Side-chain swaps in an antibody Fv directed at a DUF6471 domain-containing protein

The site on this DUF6471 domain-containing protein from Comamonadaceae posed a problem of mixed chemistry. Its helices and loops placed lysines and arginines among nonpolar side chains, exposed backbone and glutamate, and a binder covering such a surface must make up for the water it strips from polar groups. All structures and binding outcomes described here came from computational prediction, and none was measured experimentally.

Target sequence: MTTRTTAASSSQTPEWAEWEELAWSTLVDAMKQHKVGYKVLSRELEKFGIYESPGQLNRKVNRKKFSAAFLLACLEAIDPDGEG

Starting Fv: VH: EVKLVESGGGLVKPGGSLKLSCAASGFTFKDYAMSWVRQTPEKRLEWVVSIDQIDVTYYLDSVKGRFTVSRDNARNILYLQMTSLRSEDTAMYFCARELYDDDDDYYDEIVWGAGTSVTVSS VL: DVLMTQTPLSLPVSLGDQASISCRSSQTLLYGSGYNVLDWFLQKPGQSPKLLIYKASNRASGVPDRFSGSGSGTDFTLKISRVEAEDLGVYYCFQSLYEPETFGGGTKLEIK

Co-folded model of the target and the binder:
């Protein structure tokens, strides 16, 4: 059995795919750590003038190709005291 | 057609346990936040627990430590494990799909199941 | 907890009348860029609740334009311009800005 084809994971755009996974996990892990779901994230982002529904956020995050600006705004919305 | 079918309710003595299930169909279950809402015999509505698309949970204080919400996205089932049940937990328990869809023009509608009855009595 | 107080508890009307239901919250529901996290539900007899109004003033899909919501901060009103038989049931306001999310006690709209 050629197991490589069932385990393929990063073959589309190799230079960016692993970084996109890292961006995705960074955001999702921060959300879980701070107990911030998409409903709360949506509301916190509105404080910055960013209007995204929880469904829009879920879809954008799952595409893993969100901008660095989006990531930074989400991380700030999750942890506004800026520890670090 | 969106369908939410609750099951697992019944009569139980104080201190007992029940596990409620909500079978979901007609939508992509993993993309939606889900909740349990209860209606007491006095017709009061209480939002008991919720679980979002990444398993972030919220609990009503009176049920924290006694109730656990979980979801099985492969089987499209929402669960509520209830332990240390009290008479004040007596209610009709509704499964609810919370929805903020990805359309900018549309605040999505919360969809409710028909409910399953839980009675906690000596 | 945010206390949601509805008045009246019972509202008898004749068909065709205007009806008005009040909801007051113990904390402001105005959030962020100036919208209120306040919804209205109708529970018809023998049915599950159904969303009527979200963010204080927006009608949900399929809700007739005789329903309107208004108010801001702590004081909110649901109005029905011409009551029809299908509008009868119990109306609940609901806030989801603060944990725990809380409902009002309900207002029963019924025929005189």
């Amino acid at each position: 059995m050629t197991t490589r084809t069932t385990a393929a994971s990063s073959s589309q755009t190799p230079e960016w795919a692993e970084w996109e996974e890292l961006a995705w996990s960074t955001l999702v892990d921060a959300m879980k750590q701070h107990k911030v779901g998409y409903k709360v994230l949506s509301r916190e982002l509105e404080k910055f003038g960013i209007y995204e529904s929880p469904g829009q956020l879920n879809r954008k995050v799952n595409r893993k190709k969100f901008s660095a600006a989006f990531l930074l705004a989400c991380l700030e919305a999750i942890d506004p005291d800026g520890e670090g | 057609e969106v369908k939410l079918v609750e099951s697992g309710g019944g009569l139980v003595k104080p201190g007992g346990s029940l596990k409620l299930s909500c079978a979901a169909s007609g939508f992509t279950f993993k993309d939606y936040a889900m909740s349990w809402v209860r209606q007491t015999p006095e017709k009061r509505l209480e939002w008991v627990v919720s679980i979002d698309q990444i398993d972030v949970t919220y609990y009503l204080d009176s049920v924290k430590g006694r109730f656990t919400v979980s979801r099985d996205n492969a089987r499209n089932i929402l669960y509520l494990q209830m332990t240390s049940l009290r008479s004040e937990d007596t209610a009709m328990y509704f499964c609810a799909r919370e929805l903020y869809d990805d359309d900018d023009d549309y605040y999505d509608e919360i969809v409710w199941g028909a409910g399953t009855s839980v009675t906690v009595s000596s | 907890d945010v206390l949601m107080t509805q008045t009246p508890l019972s509202l008898p009307v004749s068909l065709g009348d205007q009806a008005s239901i009040s909801c007051r919250s113990s904390q402001t529901l105005l959030y962020g860029s100036g919208y209120n996290v306040l919804d209205w539900f109708l529970q018809k007899p023998g049915q599950s609740p159904k969303l009527l109004i979200y963010k204080a003033s927006n009608r949900a899909s399929g809700v007739p334009d005789r329903f309107s919501g208004s108010g801001s901060g702590t004081d909110f009103t649901l109005k029905i311009s011409r009551v029809e038989a299908e509008d009868l049931g119990v109306y609940y306001c609901f806030q989801s800005l603060y944990e725990p999310e809380t409902f009002g006690g309900g207002t029963k709209l019924e025929i005189k």

Binder residues are marked HC (heavy chain) or LC (light chain), and residues without a prefix belong to the target. Numbering runs sequentially along each chain. Each step was made on the best design so far, initially the starting Fv, and compared with it.

The first step, tryptophan in place of LC Tyr31 in CDR-L1, was predicted to be neutral. The tyrosine had rested against Arg43 and hydrogen-bonded to the backbone of Arg43 and Glu44. Tryptophan lay against Arg43 and Glu46 and hydrogen-bonded to Glu46 instead. One set of polar contacts had apparently been traded for another of similar worth, and tyrosine stayed.

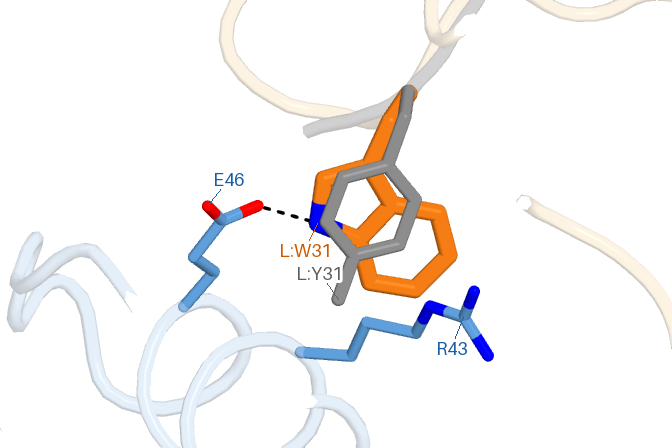
Tryptophan in place of LC Tyr31 near Arg43 and Glu46, with the old side chain gray, the new one orange and target residues blue. Here and below, any dashes link polar atoms that lie close in one sampled model; the discussion ignores those that don't recur across predictions.

Asparagine in place of HC Ile54, together with leucine in place of LC Glu101, was predicted to weaken binding greatly. In CDR-H2, the isoleucine had nestled against Val28, Met31, Lys32 and Tyr38, a largely nonpolar patch, while the CDR-L3 glutamate had formed a salt bridge with Lys39. The variant could not be placed reliably on the target. Either the lost nonpolar contact or the lost charge pair could have been responsible, and both swaps were dropped.

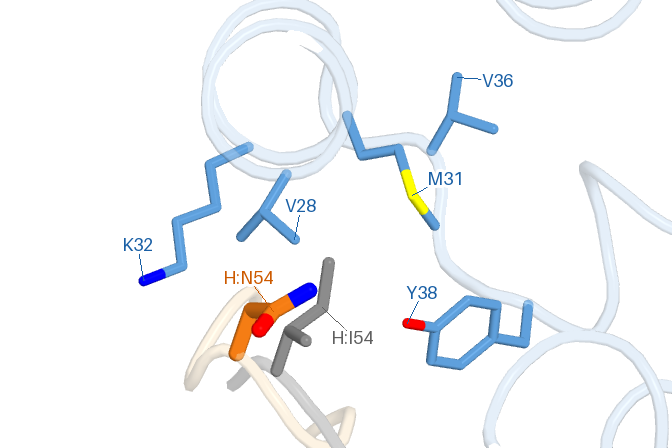
Asparagine in place of HC Ile54, with Val28, Met31, Lys32, Val36 and Tyr38.

Asparagine in place of HC Asp52 and arginine in place of HC Ile54 were jointly predicted to be strongly deleterious. The aspartate, also in CDR-H2, had hydrogen-bonded to the backbone of Tyr38. No dependable model of the complex emerged. Arginine would have brought a long, charged chain to the nonpolar patch beside Lys32, and asparagine is a weaker acceptor than aspartate, but their effects could not be separated. Neither was kept.

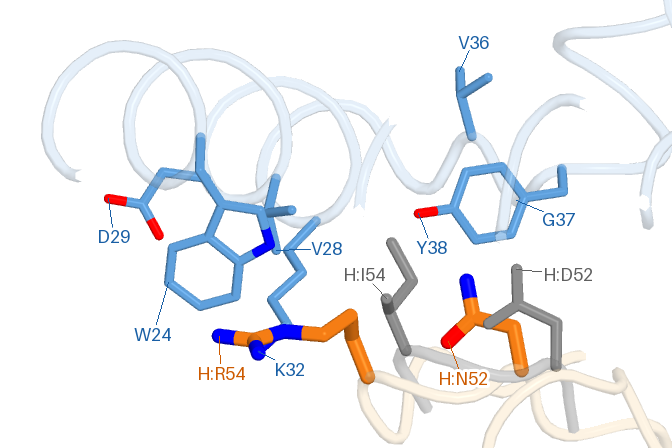
Arginine in place of HC Ile54 and asparagine in place of HC Asp52, near Val28, Lys32, Gly37 and Tyr38.

Proline in place of HC Asp101, in CDR-H3, was predicted to impair binding and was discarded. The aspartate had hydrogen-bonded to Ser53 through its own backbone, whereas the variant's binding mode was uncertain. Proline lacks an amide hydrogen, restricts the loop and carries no charge, any of which might have mattered.

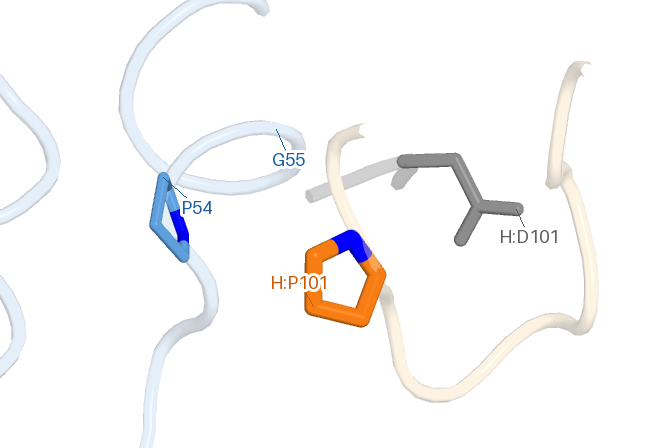
Proline in place of HC Asp101, beside Pro54 and Gly55.

With proline in place of HC Asp52, predicted binding weakened sharply, and the aspartate was retained. The variant had no well-defined position on the target. A proline side chain cannot supply the hydrogen bond to the Tyr38 backbone, and its ring may also have distorted CDR-H2.

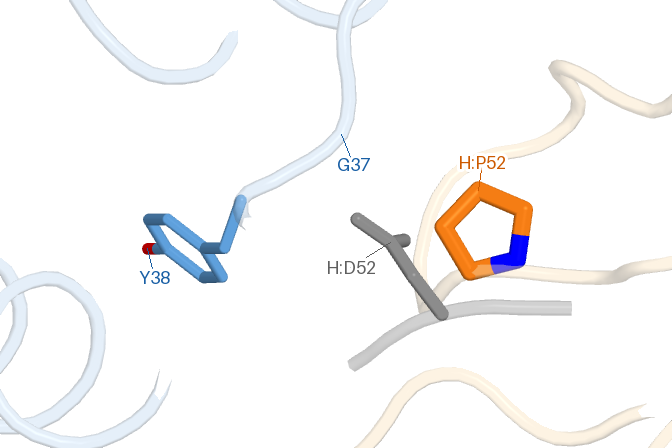
Proline in place of HC Asp52, beside Gly37 and Tyr38.

Tryptophan in place of HC Ile54 was predicted to impair binding severely and was set aside. Again no trustworthy arrangement was found. Because this swap came alone and kept the position hydrophobic, it suggested that the patch formed by Val28, Met31, Lys32 and Tyr38 depended on isoleucine's compact shape as well as its nonpolar character.

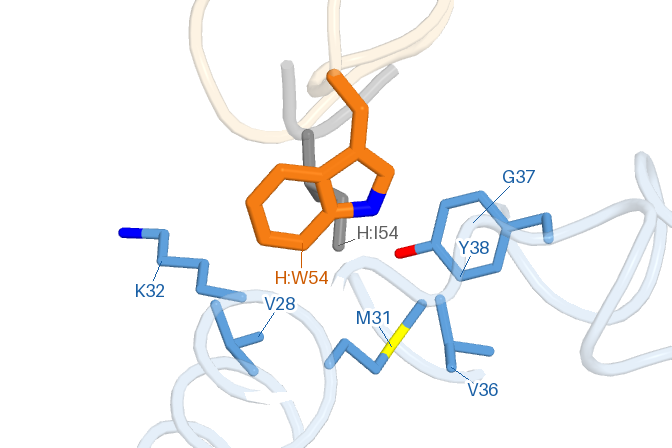
Tryptophan in place of HC Ile54, among Val28, Met31, Lys32 and Tyr38.

The next swap, tryptophan in place of HC Tyr100 in CDR-H3, was predicted to be deleterious and was not adopted. The tyrosine had only grazed Gly55, so there was little contact to lose. The variant's placement was unreliable, and although the larger ring may have been hard to accommodate, the contacts did not explain the result.

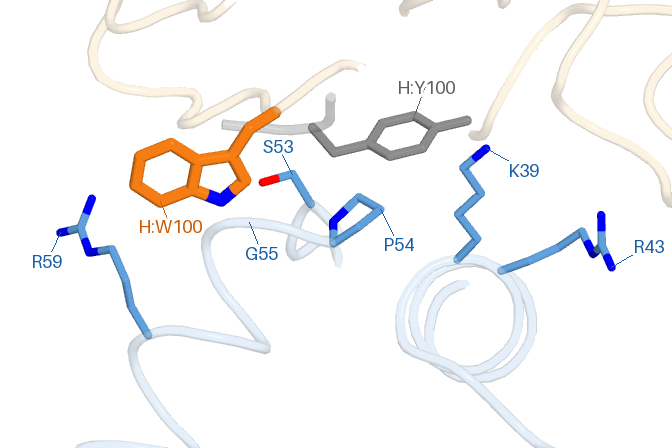
Tryptophan in place of HC Tyr100, with Lys39, Arg43, Ser53, Gly55 and Arg59.

Histidine in place of LC Leu97, in CDR-L3, left predicted binding essentially unchanged. Leucine had merely brushed Arg43, and histidine hydrogen-bonded to it through the binder's backbone. Meanwhile LC Tyr31 gained a hydrogen bond to the Glu52 backbone but ceased to lean on Arg43. Gains and losses seemed to cancel, and leucine remained.

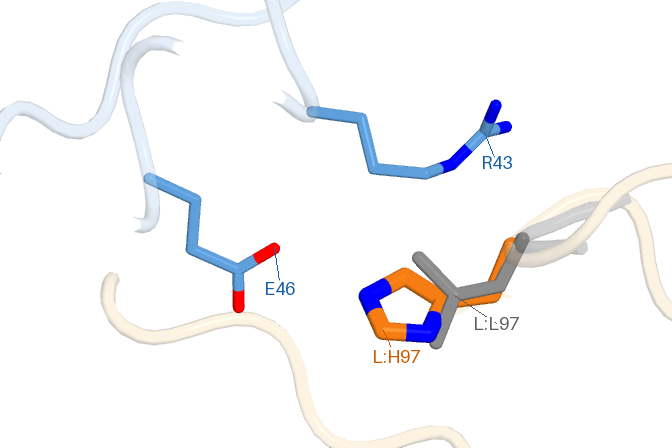
Histidine in place of LC Leu97, near Arg43 and Glu46.

Aspartate in place of HC Tyr100 was predicted to strengthen binding. Where the ring had made only glancing contact with Gly55, the carboxylate formed a salt bridge with Arg59, already a partner of HC Asp102 in the starting Fv. Given the earlier result with tryptophan, this position appeared to need a short acid more than aromatic surface. The variant became the best design so far.

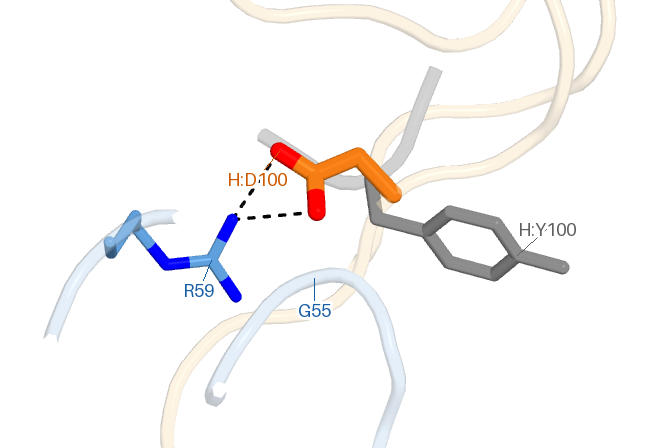
Aspartate in place of HC Tyr100, with Gly55 and Arg59.

Glutamate in place of HC Tyr106, combined with glutamate in place of LC Gly32, was predicted to be beneficial. HC position 106 had no consistent contact with the target before or after. In CDR-L1, the glycine had been at the fringe of Glu46 and Tyr51, and its replacement lay against Lys47 and formed a salt bridge with it. That pairing was a plausible cause, as was the added negative charge facing a basic site, but neither swap was tested alone. Both were carried forward.

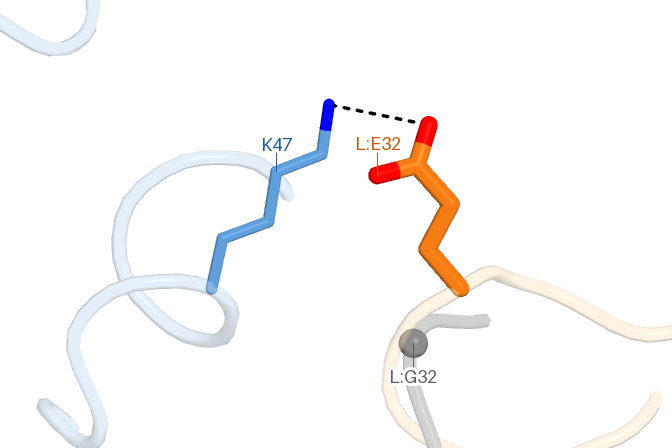
Glutamate in place of LC Gly32, beside Lys47.

Tryptophan in place of HC Asp101, with aspartate in place of LC Glu101, was predicted to weaken binding. HC Asp101 had by then only skimmed Ser53, Gly55 and Gln56, and the tryptophan made a backbone hydrogen bond to Ser53. The shorter LC aspartate, however, scarcely reached Lys39 and lost the salt bridge. Insufficient reach was a reasonable explanation, though the removal of an acid from CDR-H3 could also have contributed. The pair was abandoned.

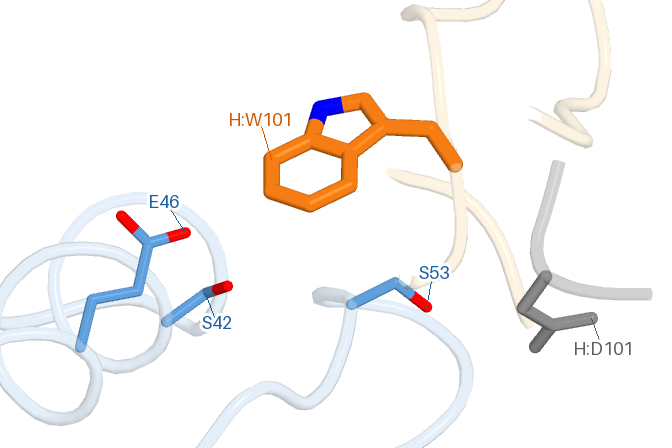
Tryptophan in place of HC Asp101, with Ser42, Glu46 and Ser53.

Arginine in place of LC Tyr31 was predicted to improve binding and gave a new best design so far. The tyrosine had lain against Arg43 and hydrogen-bonded to its backbone. Arginine still lay along Arg43, but also pressed against Glu46, formed a salt bridge with it, and hydrogen-bonded to both the side chain and backbone of Ser42. Tryptophan had reached Glu46 without a predicted gain, so the positive charge and versatile hydrogen bonding of the guanidinium group probably made the difference.

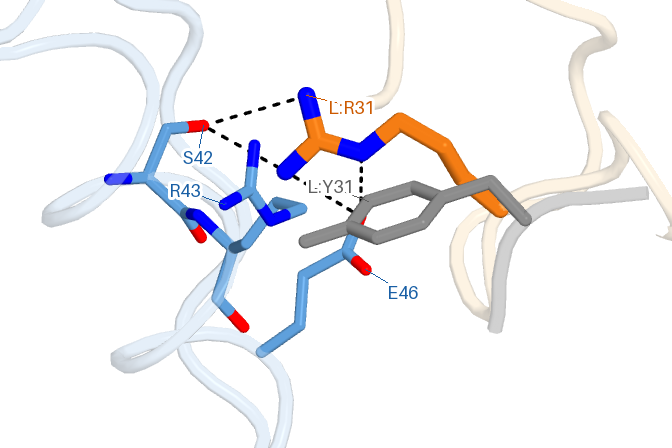
Arginine in place of LC Tyr31, with Ser42, Arg43 and Glu46.

Glutamate in place of HC Asp108, in CDR-H3, was predicted to be neutral. Neither residue engaged the target consistently and the charge was the same, so the extra length presumably had nothing to act on. Aspartate was left in place.

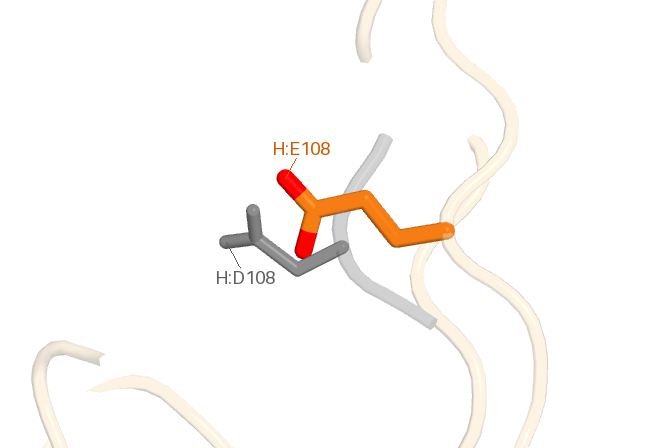
Glutamate in place of HC Asp108, with no target residue close enough to be drawn.

Tyrosine in place of HC Asp31 and asparagine in place of LC Glu99 were together predicted to impair binding. The CDR-H1 position remained at the edge of Asn58. In CDR-L3, the glutamate's salt bridge with Arg43 gave way to faint contact between asparagine and Lys39 and Val40. LC Ser96 gained a backbone hydrogen bond to Lys39, but HC Glu98 lost its salt bridge to that lysine and HC Val56 came away from Lys32. The lost charge pairs likely mattered, although neither swap could be singled out, and both were dropped.

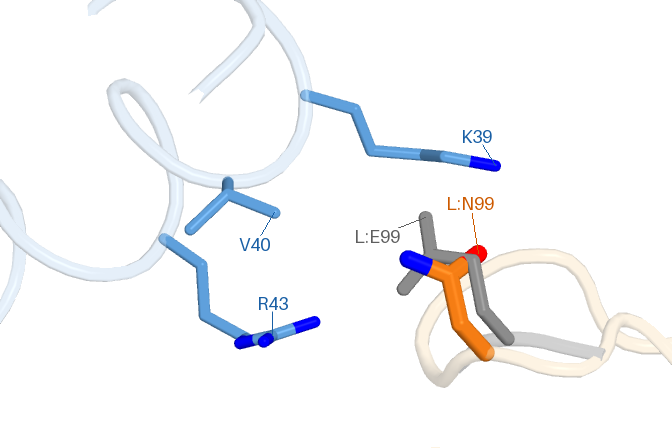
Asparagine in place of LC Glu99, with Lys39, Val40 and Arg43.

Aspartate in place of LC Leu97 was predicted neither to strengthen nor to weaken binding appreciably. Leucine by then rested on Arg43 and hydrogen-bonded to it through the binder's backbone, and aspartate kept only the hydrogen bond, forming no salt bridge. Elsewhere, HC Asp102 settled against Arg59 and LC Ser96 made a backbone hydrogen bond to Lys39, while HC Val56 lost contact with Lys32. As with histidine, side-chain identity seemed to matter little here, and leucine was kept.

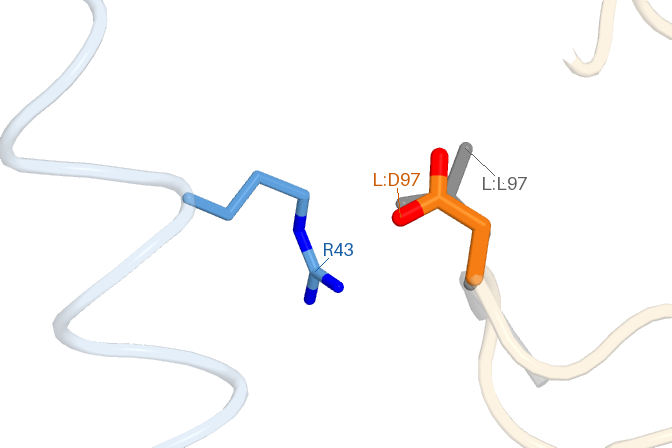
Aspartate in place of LC Leu97, beside Arg43.

Tyrosine in place of HC Ile54 and tyrosine in place of HC Asp101 were predicted to be highly deleterious in combination, and were not kept. The originals had supplied the nonpolar contact around Val28 and Met31 and a backbone hydrogen bond to Ser53, and the variant yielded no convincing complex. Both positions had been changed in earlier unfavorable variants, so either could have contributed.

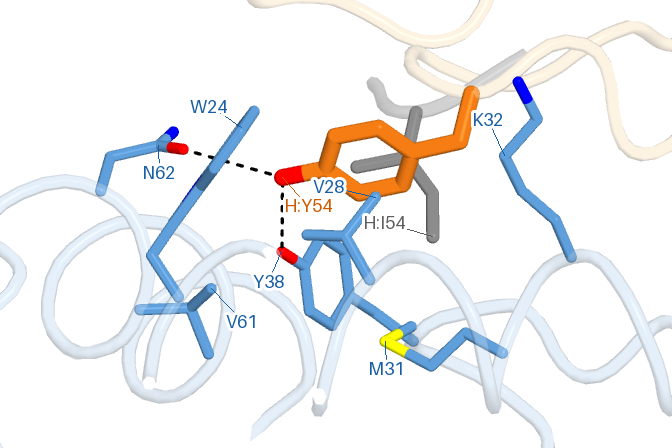
Tyrosine in place of HC Ile54, with Trp24, Val28, Met31, Lys32 and Tyr38.

The best design overall carried HC Asp100, HC Glu106, LC Arg31 and LC Glu32. It was predicted to bind far better than the starting Fv, with moderate confidence in the modelled interface. In that model, LC Glu32 no longer paired with Lys47 and sat close to the like-charged Glu46, which left its contribution uncertain.

Final Fv: VH: EVKLVESGGGLVKPGGSLKLSCAASGFTFKDYAMSWVRQTPEKRLEWVVSIDQIDVTYYLDSVKGRFTVSRDNARNILYLQMTSLRSEDTAMYFCARELDDDDDDEYDEIVWGAGTSVTVSS VL: DVLMTQTPLSLPVSLGDQASISCRSSQTLLRESGYNVLDWFLQKPGQSPKLLIYKASNRASGVPDRFSGSGSGTDFTLKISRVEAEDLGVYYCFQSLYEPETFGGGTKLEIK

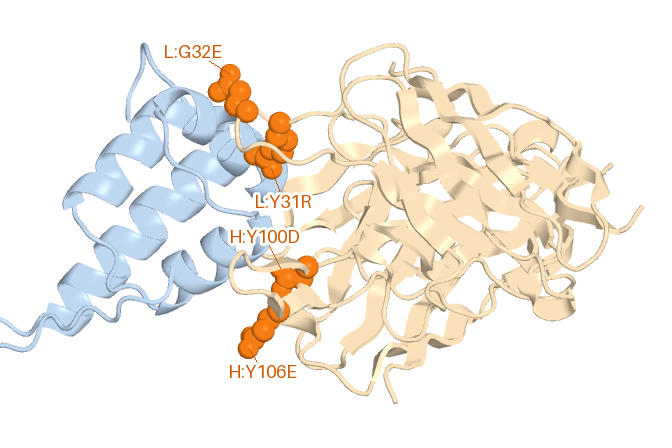
The final complex, with the target pale blue, the binder pale orange and side chains that differ from the start shown as orange spheres.

The predictions favored a snug CDR-H2, with compact, nonpolar HC Ile54 against Val28, Met31, Lys32 and Tyr38, supported by HC Gln53 and HC Val56, and with HC Asp52 bonded to the Tyr38 backbone. Elsewhere they favored matching charges locally: HC Asp100 and HC Asp102 for Arg59, HC Glu98 and LC Glu101 for Lys39, LC Glu99 for Arg43, and LC Arg31 for Glu46 and Ser42. HC Asp101 was best left beside Ser53, while LC position 97 and HC position 108 tolerated the swaps tried. The predictions argued against tryptophan at HC positions 54 and 100 and proline at HC positions 52 and 101. Less directly, since those swaps came in pairs, they also disfavored polar residues or tyrosine at HC position 54, and shortening or neutralizing the CDR-L3 glutamates.